Scientist: The target is a Streptomyces hydroxyacylglutathione hydrolase: MFFVDTLEFEGLGNRSYLAGGPRAAVVVDPPRDVDQVIATAARRGVRIAYVAETHLHNDYVTGGLELARLTGARYLVPADAGVSFSRTPVADGDTAEVDEHLTLRAIATPGHTPHHTSYALEEDGRAIAVFTGGSLLIGTVGRPDLVDPRLTEHLARAQHASAHRLAATLDDEVPVLPTHGFGSFCASSQAEGDATTIGNERTSNDAFTLDVDTFVKRLLAGLEDVPAYLHAHGPGQRRRPRARRPDAARARRRRTDRRTTGGG

The starting nanobody is: QVQLVESGGGVVQPGRSLRLSCAASGFTFSYKLMGWYRQAPGKQRELVAYINAGDGNTRYADSVKGRFTISRDNSKNTMYLQMNSLKPEDTAVYYCARRRLFNEPPIYWGQGTQVTVSS

Backbone model:
Amino acid sequence: MFFVDTLEFEGLGNRSYLAGGPRAAVVVDPPRDVDQVIATAARRGVRIAYVAETHLHNDYVTGGLELARLTGARYLVPADAGVSFSRTPVADGDTAEVDEHLTLRAIATPGHTPHHTSYALEEDGRAIAVFTGGSLLIGTVGRPDLVDPRLTEHLARAQHASAHRLAATLDDEVPVLPTHGFGSFCASSQAEGDATTIGNERTSNDAFTLDVDTFVKRLLAGLEDVPAYLHAHGPGQRRRPRARRPDAARARRRRTDRRTTGGG
Amino acid sequence: QVQLVESGGGVVQPGRSLRLSCAASGFTFSYKLMGWYRQAPGKQRELVAYINAGDGNTRYADSVKGRFTISRDNSKNTMYLQMNSLKPEDTAVYYCARRRLFNEPPIYWGQGTQVTVSS
Repeated sequence: MFFVDTLEFEGLGNRSYLAGGPRAAVVVDPPRDVDQVIATAARRGVRIAYVAETHLHNDYVTGGLELARLTGARYLVPADAGVSFSRTPVADGDTAEVDEHLTLRAIATPGHTPHHTSYALEEDGRAIAVFTGGSLLIGTVGRPDLVDPRLTEHLARAQHASAHRLAATLDDEVPVLPTHGFGSFCASSQAEGDATTIGNERTSNDAFTLDVDTFVKRLLAGLEDVPAYLHAHGPGQRRRPRARRPDAARARRRRTDRRTTGGG
Repeated sequence: QVQLVESGGGVVQPGRSLRLSCAASGFTFSYKLMGWYRQAPGKQRELVAYINAGDGNTRYADSVKGRFTISRDNSKNTMYLQMNSLKPEDTAVYYCARRRLFNEPPIYWGQGTQVTVSS
């Protein structure tokens, strides 16, 4: 038995997830307002065992370090991300036991950032959801141009390879649960919809329907100009010791309580 | 009622090989992070190698890289440590262990098996 709860913040276009079993859960890409996450975990009656980051978030400040400290959770951050704060560095293939029958597996999916990591949630070895952060999104992929202009083409090619790796590793029915969605500046295009699967994306997403050269040209041609404030936030996020709690933000919350995520 | 039972230890000459086995019961072995640790006399217990669930990713202590190989057979609920080119400094009690996370202490330990490398 497992659950996946989606937390959305009004106007940000980003999602956080609380996923777990009967006793314990992982938080993926937590919001700045950690009180909502703690309250949701309390209503579920679960301990927060892990807080996982898919990447350094260029479009908002995460509460992950503070949430981990407040709850005693292990703070999972992609290895080699170059951060100055205490964390558990995770590499491709590393696993964390969330609950007796639930395991979180790290899958390296570079593209949005060089060290971007997706996380598969597995029930007894069967993937039941994948948290893709800024890698594979609903109908698109995350932008490859927010880190370093010299890396943009390389990262765009990496997005294509990473999407194919996810599809080769995971069954078609596996729900894809991205951090960046409609309204997010970190998305390469503004697709609609709240849910997708590996199989749906295999048939409709440019990352799967185009060869890599065509995909890269189309991806880069469609990108909006980068606001200057996004460049400033990257280094600050990697050095921040704790989250700030926004007073006025209201989080939209969706609850998903099912035996498999994605419902098909 | 988790049980981890090591076997295959013994006394061998330097340069020889041993294969350790760890039989596991009382939990779903196939999808758990497992490792080998050792404790030499007067020293702290140290990680030798671990193997991730699923994809078979492995990691080794620098002192054993290239000589030791960790593996698992999920159909037999058994983990192995193949130890080649043994040296006197490999003398230790070797422990099978189950971990929840690669960088946390194990949550279950076996009783250990002695390996002695001496001429």

Colleague: All structures and binding effects here are predicted by computer, not measured at the bench.

Scientist: Numbering each chain sequentially, the first swap is A53E. The backbone of binder Ala53 hydrogen-bonds to target Arg105. What happens?

Colleague: By the model, the variant is far less likely to bind and has no reliable placement. Glutamate may be too large here, despite the nearby positive charge.

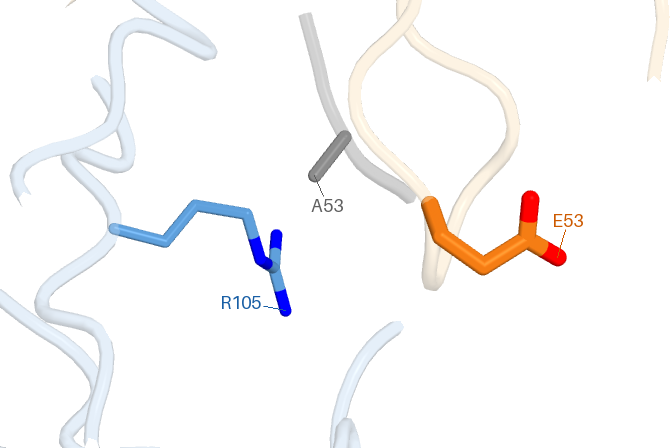
A53E is shown near target Arg105, with the old side chain gray, the new one orange and the target blue. The close-ups each come from a single predicted structure, whose polar contacts are dashed; a bond that most other predictions lack is treated as absent in the text.

Scientist: What about E104Q? Binder Glu104 rests against target Arg74 in a salt bridge.

Colleague: Binding is less likely in the model. The pose is uncertain, but neutral glutamine cannot form that bridge, so the charge probably matters.

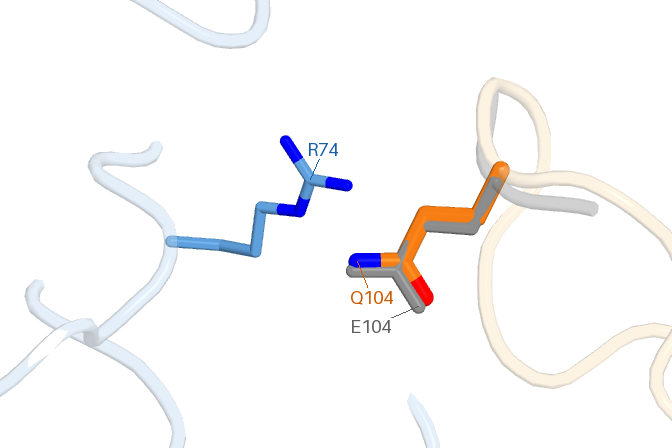
E104Q is shown beside target Arg74.

Scientist: Next come L33G, A53S and R100V together. Binder Leu33 grazes target Thr95, Ala53 bonds to target Arg105, and Arg100 holds target Glu97 through backbone pairing, packing and a salt bridge.

Colleague: The model makes this combination far less likely to bind. No dependable pose emerges, and no single swap can be blamed.

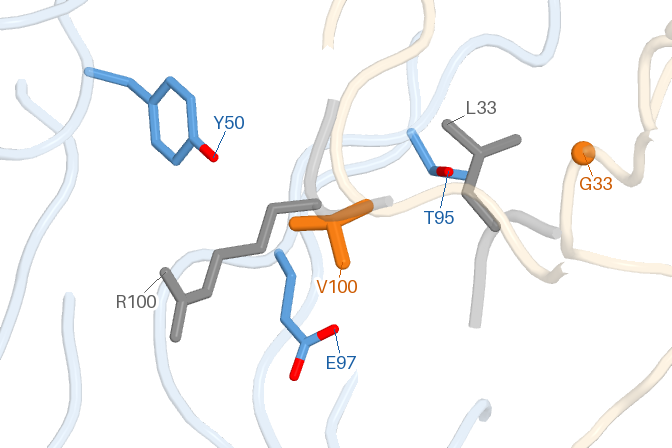
R100V and L33G are shown with target Tyr50, Thr95 and Glu97.

Scientist: And Y31N? Tyr31, in the binder's CDR1 loop, lies against target Asp124 and Gly125.

Colleague: It is more likely to bind, by the model, and becomes the template for subsequent swaps. Asn31 still touches target Asp124, hydrogen-bonds to the target's His101 backbone, and uses its own backbone to bond to target Thr103. Binder Ala53 gains a bond to target Thr95. The smaller polar residue may let the loop settle closer.

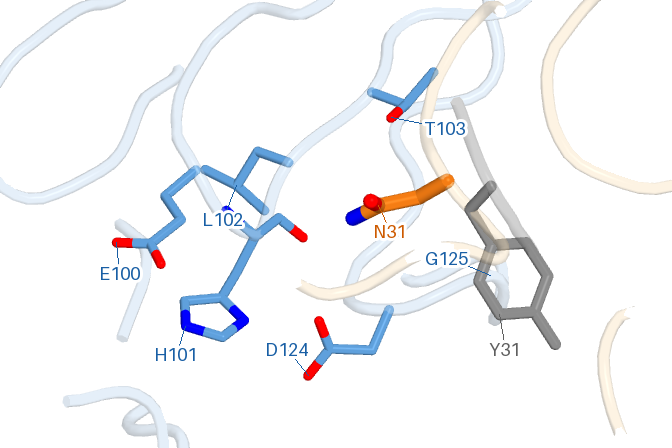
Y31N is shown with target His101, Thr103, Asp124 and Gly125.

Scientist: How does N57Y fare? Binder Asn57 hydrogen-bonds to the backbone of target Asp92.

Colleague: The model rates binding far less likely and cannot place the binder with confidence. A bulky ring may not fit where the short amide does.

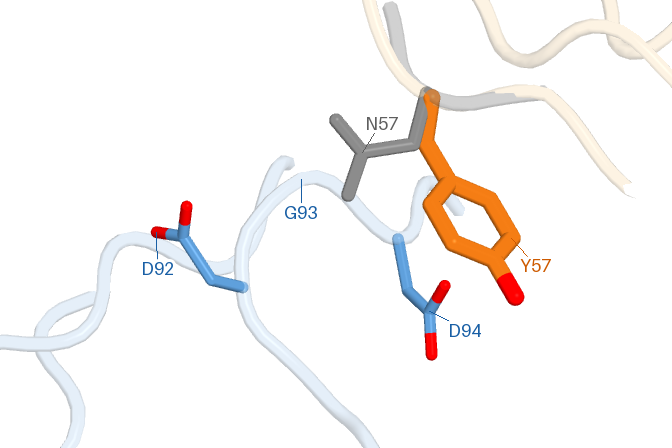
N57Y is laid onto the earlier design's pose, near target Asp92, Gly93 and Asp94.

Scientist: Then R100T? In this template, binder Arg100 lies along target Glu97, their backbones hydrogen-bonded.

Colleague: This one is far less likely to bind, by the model, with no trustworthy pose. Threonine could keep a backbone bond, so arginine's reach or charge probably contributes.

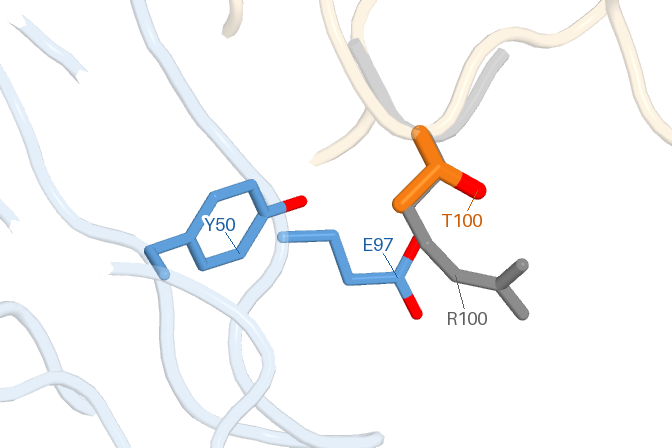
R100T is shown with target Tyr50 and Glu97.

Scientist: What does N103D do? Asn103, in the binder's CDR3, only brushes target Thr88.

Colleague: The model finds it more likely to bind, making it the new template. Asp103 forms a salt bridge with target Arg74 and sits against target Thr88 with a hydrogen bond. Adding charge without bulk seems to suit this basic spot.

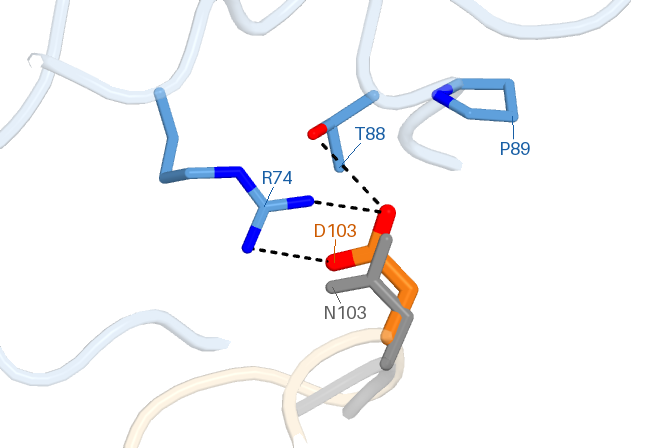
N103D is shown with target Arg74, Thr88 and Pro89.

Scientist: Now N31Y. Binder Asn31 currently hydrogen-bonds to the target's Thr103, Asp124 and Glu100 backbone.

Colleague: With tyrosine back, modelled binding is less likely, so the template keeps Asn31. The ring leans on target Asp124 and Gly125 without those bonds, and binder Asn52 loses its bond to the target's Thr95 backbone. Packing apparently fails to compensate.

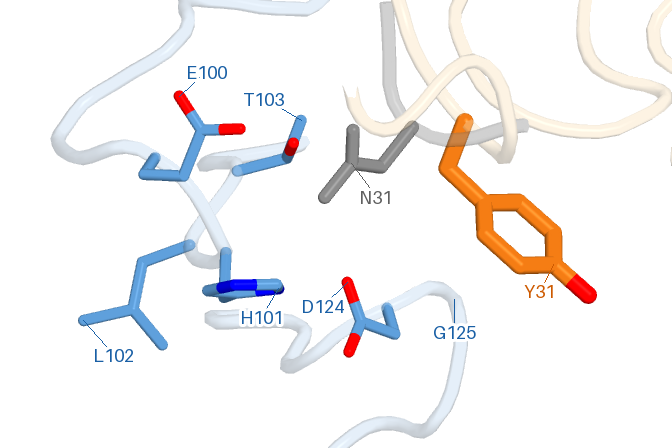
N31Y is shown with target Glu100, Thr103, Asp124 and Gly125.

Scientist: And A53S alone? Binder Ala53 nestles against target Thr95, its backbone bonding to that residue and target Arg105.

Colleague: It is far less likely to bind, by the model. Ser53 only skims target Thr95, Thr103, Arg105 and Glu122, and binder Asn52 again loses that backbone bond. With glutamate also disfavored, this suggests a tight spot with no room for even a hydroxyl.

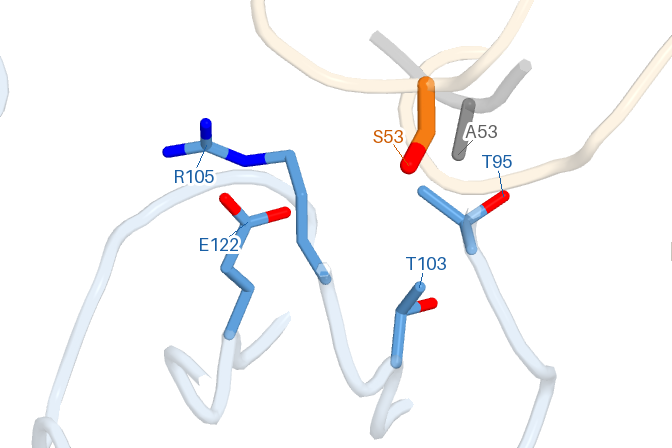
A53S is shown with target Thr95, Thr103, Arg105 and Glu122.

Scientist: What about N52D? Binder Asn52 contacts target Asp94 and Thr95, hydrogen-bonding to the latter's backbone and side chain.

Colleague: The model judges binding less likely. Asp52 keeps the packing and side-chain bond but loses the backbone bond, and target Asp94 probably repels its charge.

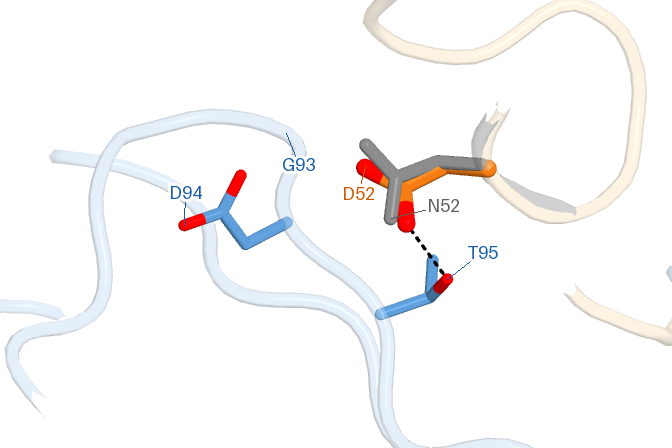
N52D is shown near target Gly93, Asp94 and Thr95, with the old binder laid onto the new pose.

Scientist: This round combines R99L, R100N and F102I. Binder Arg99 hardly reaches target Glu97, while Arg100 pairs with it, close to the target's positive Arg47. Binder Phe102 presses against target Thr88 and Asp94.

Colleague: Together they make binding far less likely in the model. Leu99 stays peripheral and Asn100 keeps the backbone pairing. Ile102 loses target Thr88 and binder Asp103 loses its salt bridge, though binder Leu101 gains target Leu76. Removing the ring may unsettle the loop, but the swaps' effects cannot be separated.

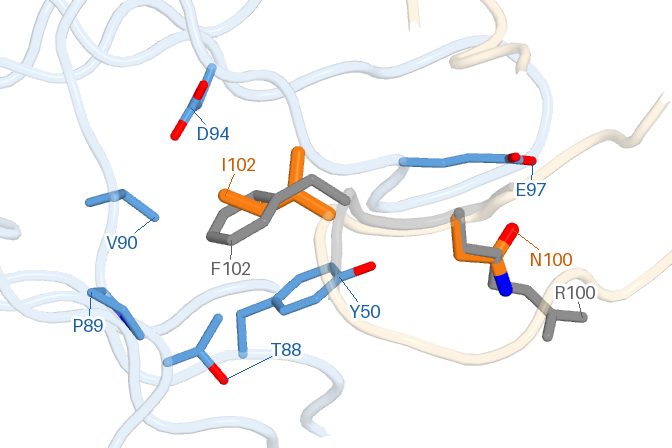
R100N and F102I are shown with target Tyr50, Thr88, Asp94 and Glu97.

Scientist: How about K32R? Binder Lys32 touches target Glu97 and hydrogen-bonds to the target's Glu100 backbone.

Colleague: By the model, it is less likely to bind. Arg32 keeps those contacts and adds a salt bridge to target Glu97, while binder Arg100 gains contact with target Tyr50. Binder Asn31 loses its bond to target Glu100, but the contacts do not clearly explain the result.

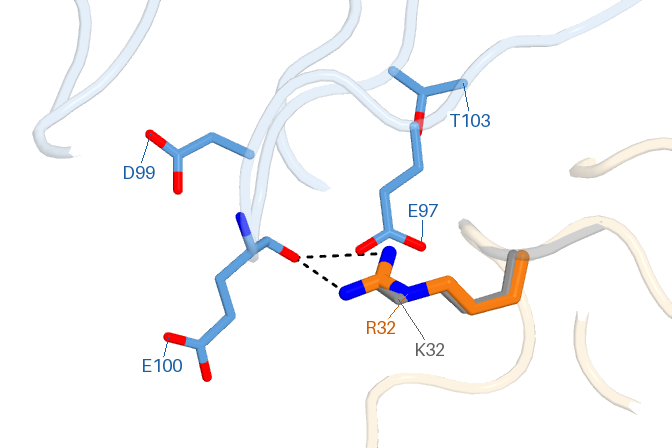
K32R is shown with target Glu97, Asp99, Glu100 and Thr103.

Scientist: Next are N31Y, R99L and I107T. Binder Asn31 bonds to target Glu100, Thr103 and Asp124. Binder Arg99 grazes target Glu97, and Ile107 has no consistent partner on the target.

Colleague: The combination is more likely to bind, by the model, and becomes the template. Tyr31 lies against target Asp124 and Gly125, bonding to the former's backbone. Leu99 and Thr107 make little or no contact. Binder Lys32 gains salt bridges with target Glu97 and Glu100, and binder Tyr50 bonds to target Asp94. Since N31Y alone is unfavorable, one or both companion swaps probably help indirectly.

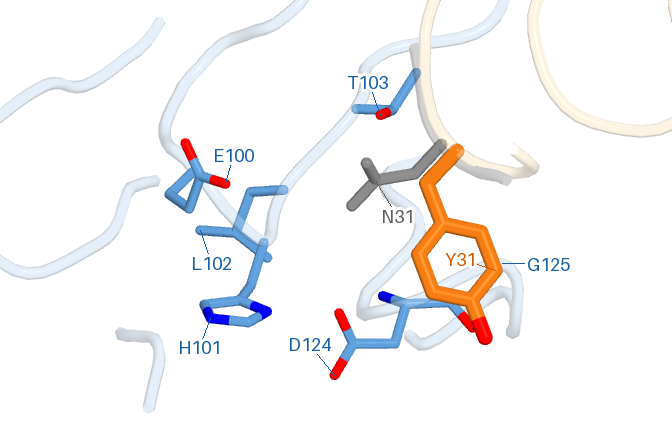
N31Y is shown with target Glu100, Thr103, Asp124 and Gly125.

Scientist: And N52Y? Binder Asn52 now fits against target Gly93, Asp94 and Thr95, hydrogen-bonding to each.

Colleague: Binding becomes far less likely in the model. Tyr52 still touches target Asp94 and Thr95 but bonds only to the former. Binder Arg59 gains a salt bridge there, yet binder Tyr50 and Asn57 lose hydrogen bonds, and Phe102 leaves target Pro89. The ring probably crowds a network suited to a small neutral amide.

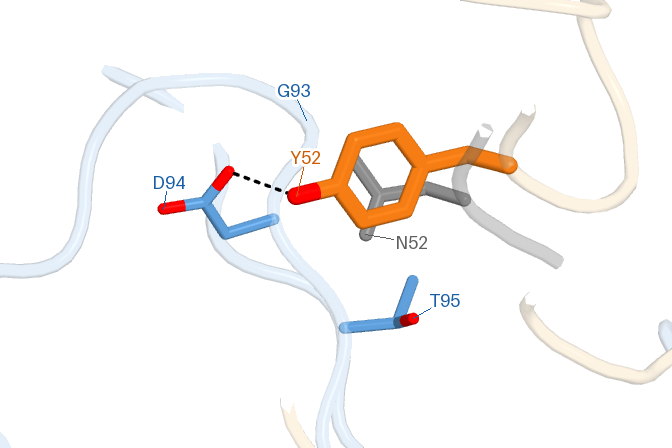
N52Y is shown with target Gly93, Asp94 and Thr95.

Scientist: Which design comes out best?

Colleague: The template carrying R99L, N103D and I107T, with Tyr31 restored. By the model, it is far more likely to bind than the start, with a confidently predicted interface: QVQLVESGGGVVQPGRSLRLSCAASGFTFSYKLMGWYRQAPGKQRELVAYINAGDGNTRYADSVKGRFTISRDNSKNTMYLQMNSLKPEDTAVYYCARLRLFDEPPTYWGQGTQVTVSS

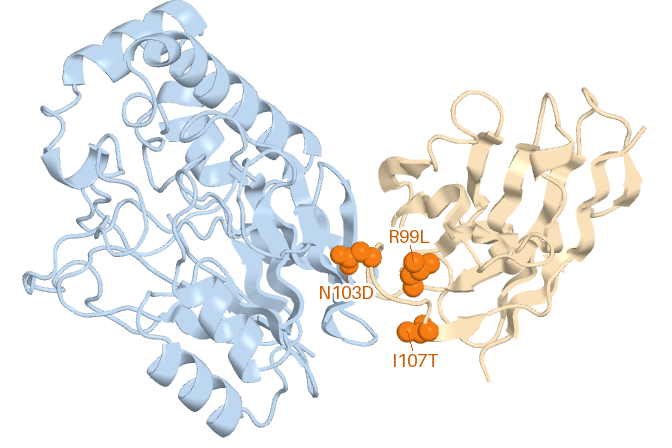
The final complex shows the target in pale blue and the binder in pale orange, with side chains changed from the start as orange spheres.

Scientist: So what does this target want from a binder?

Colleague: The predictions favor matched charges: binder Lys32 and Arg98 facing target Glu97 and Glu100, and binder Asp103 and Glu104 facing target Arg74. Along target Asp92 to Thr95, they favor the binder's compact, neutral Asn52, Ala53 and Asn57. They also favor keeping binder Arg100 along target Glu97. The binder's hydrophobic Leu101 and Phe102 cover the patch around target Thr88, though neither is swapped alone. Binder position 31 takes asparagine or tyrosine, depending on the accompanying swaps.

On the binder, the predictions argue against aromatic rings at 52 or 57, an acid at 52, enlarging Ala53, shortening Arg100, neutralizing Glu104 or replacing Lys32 with arginine.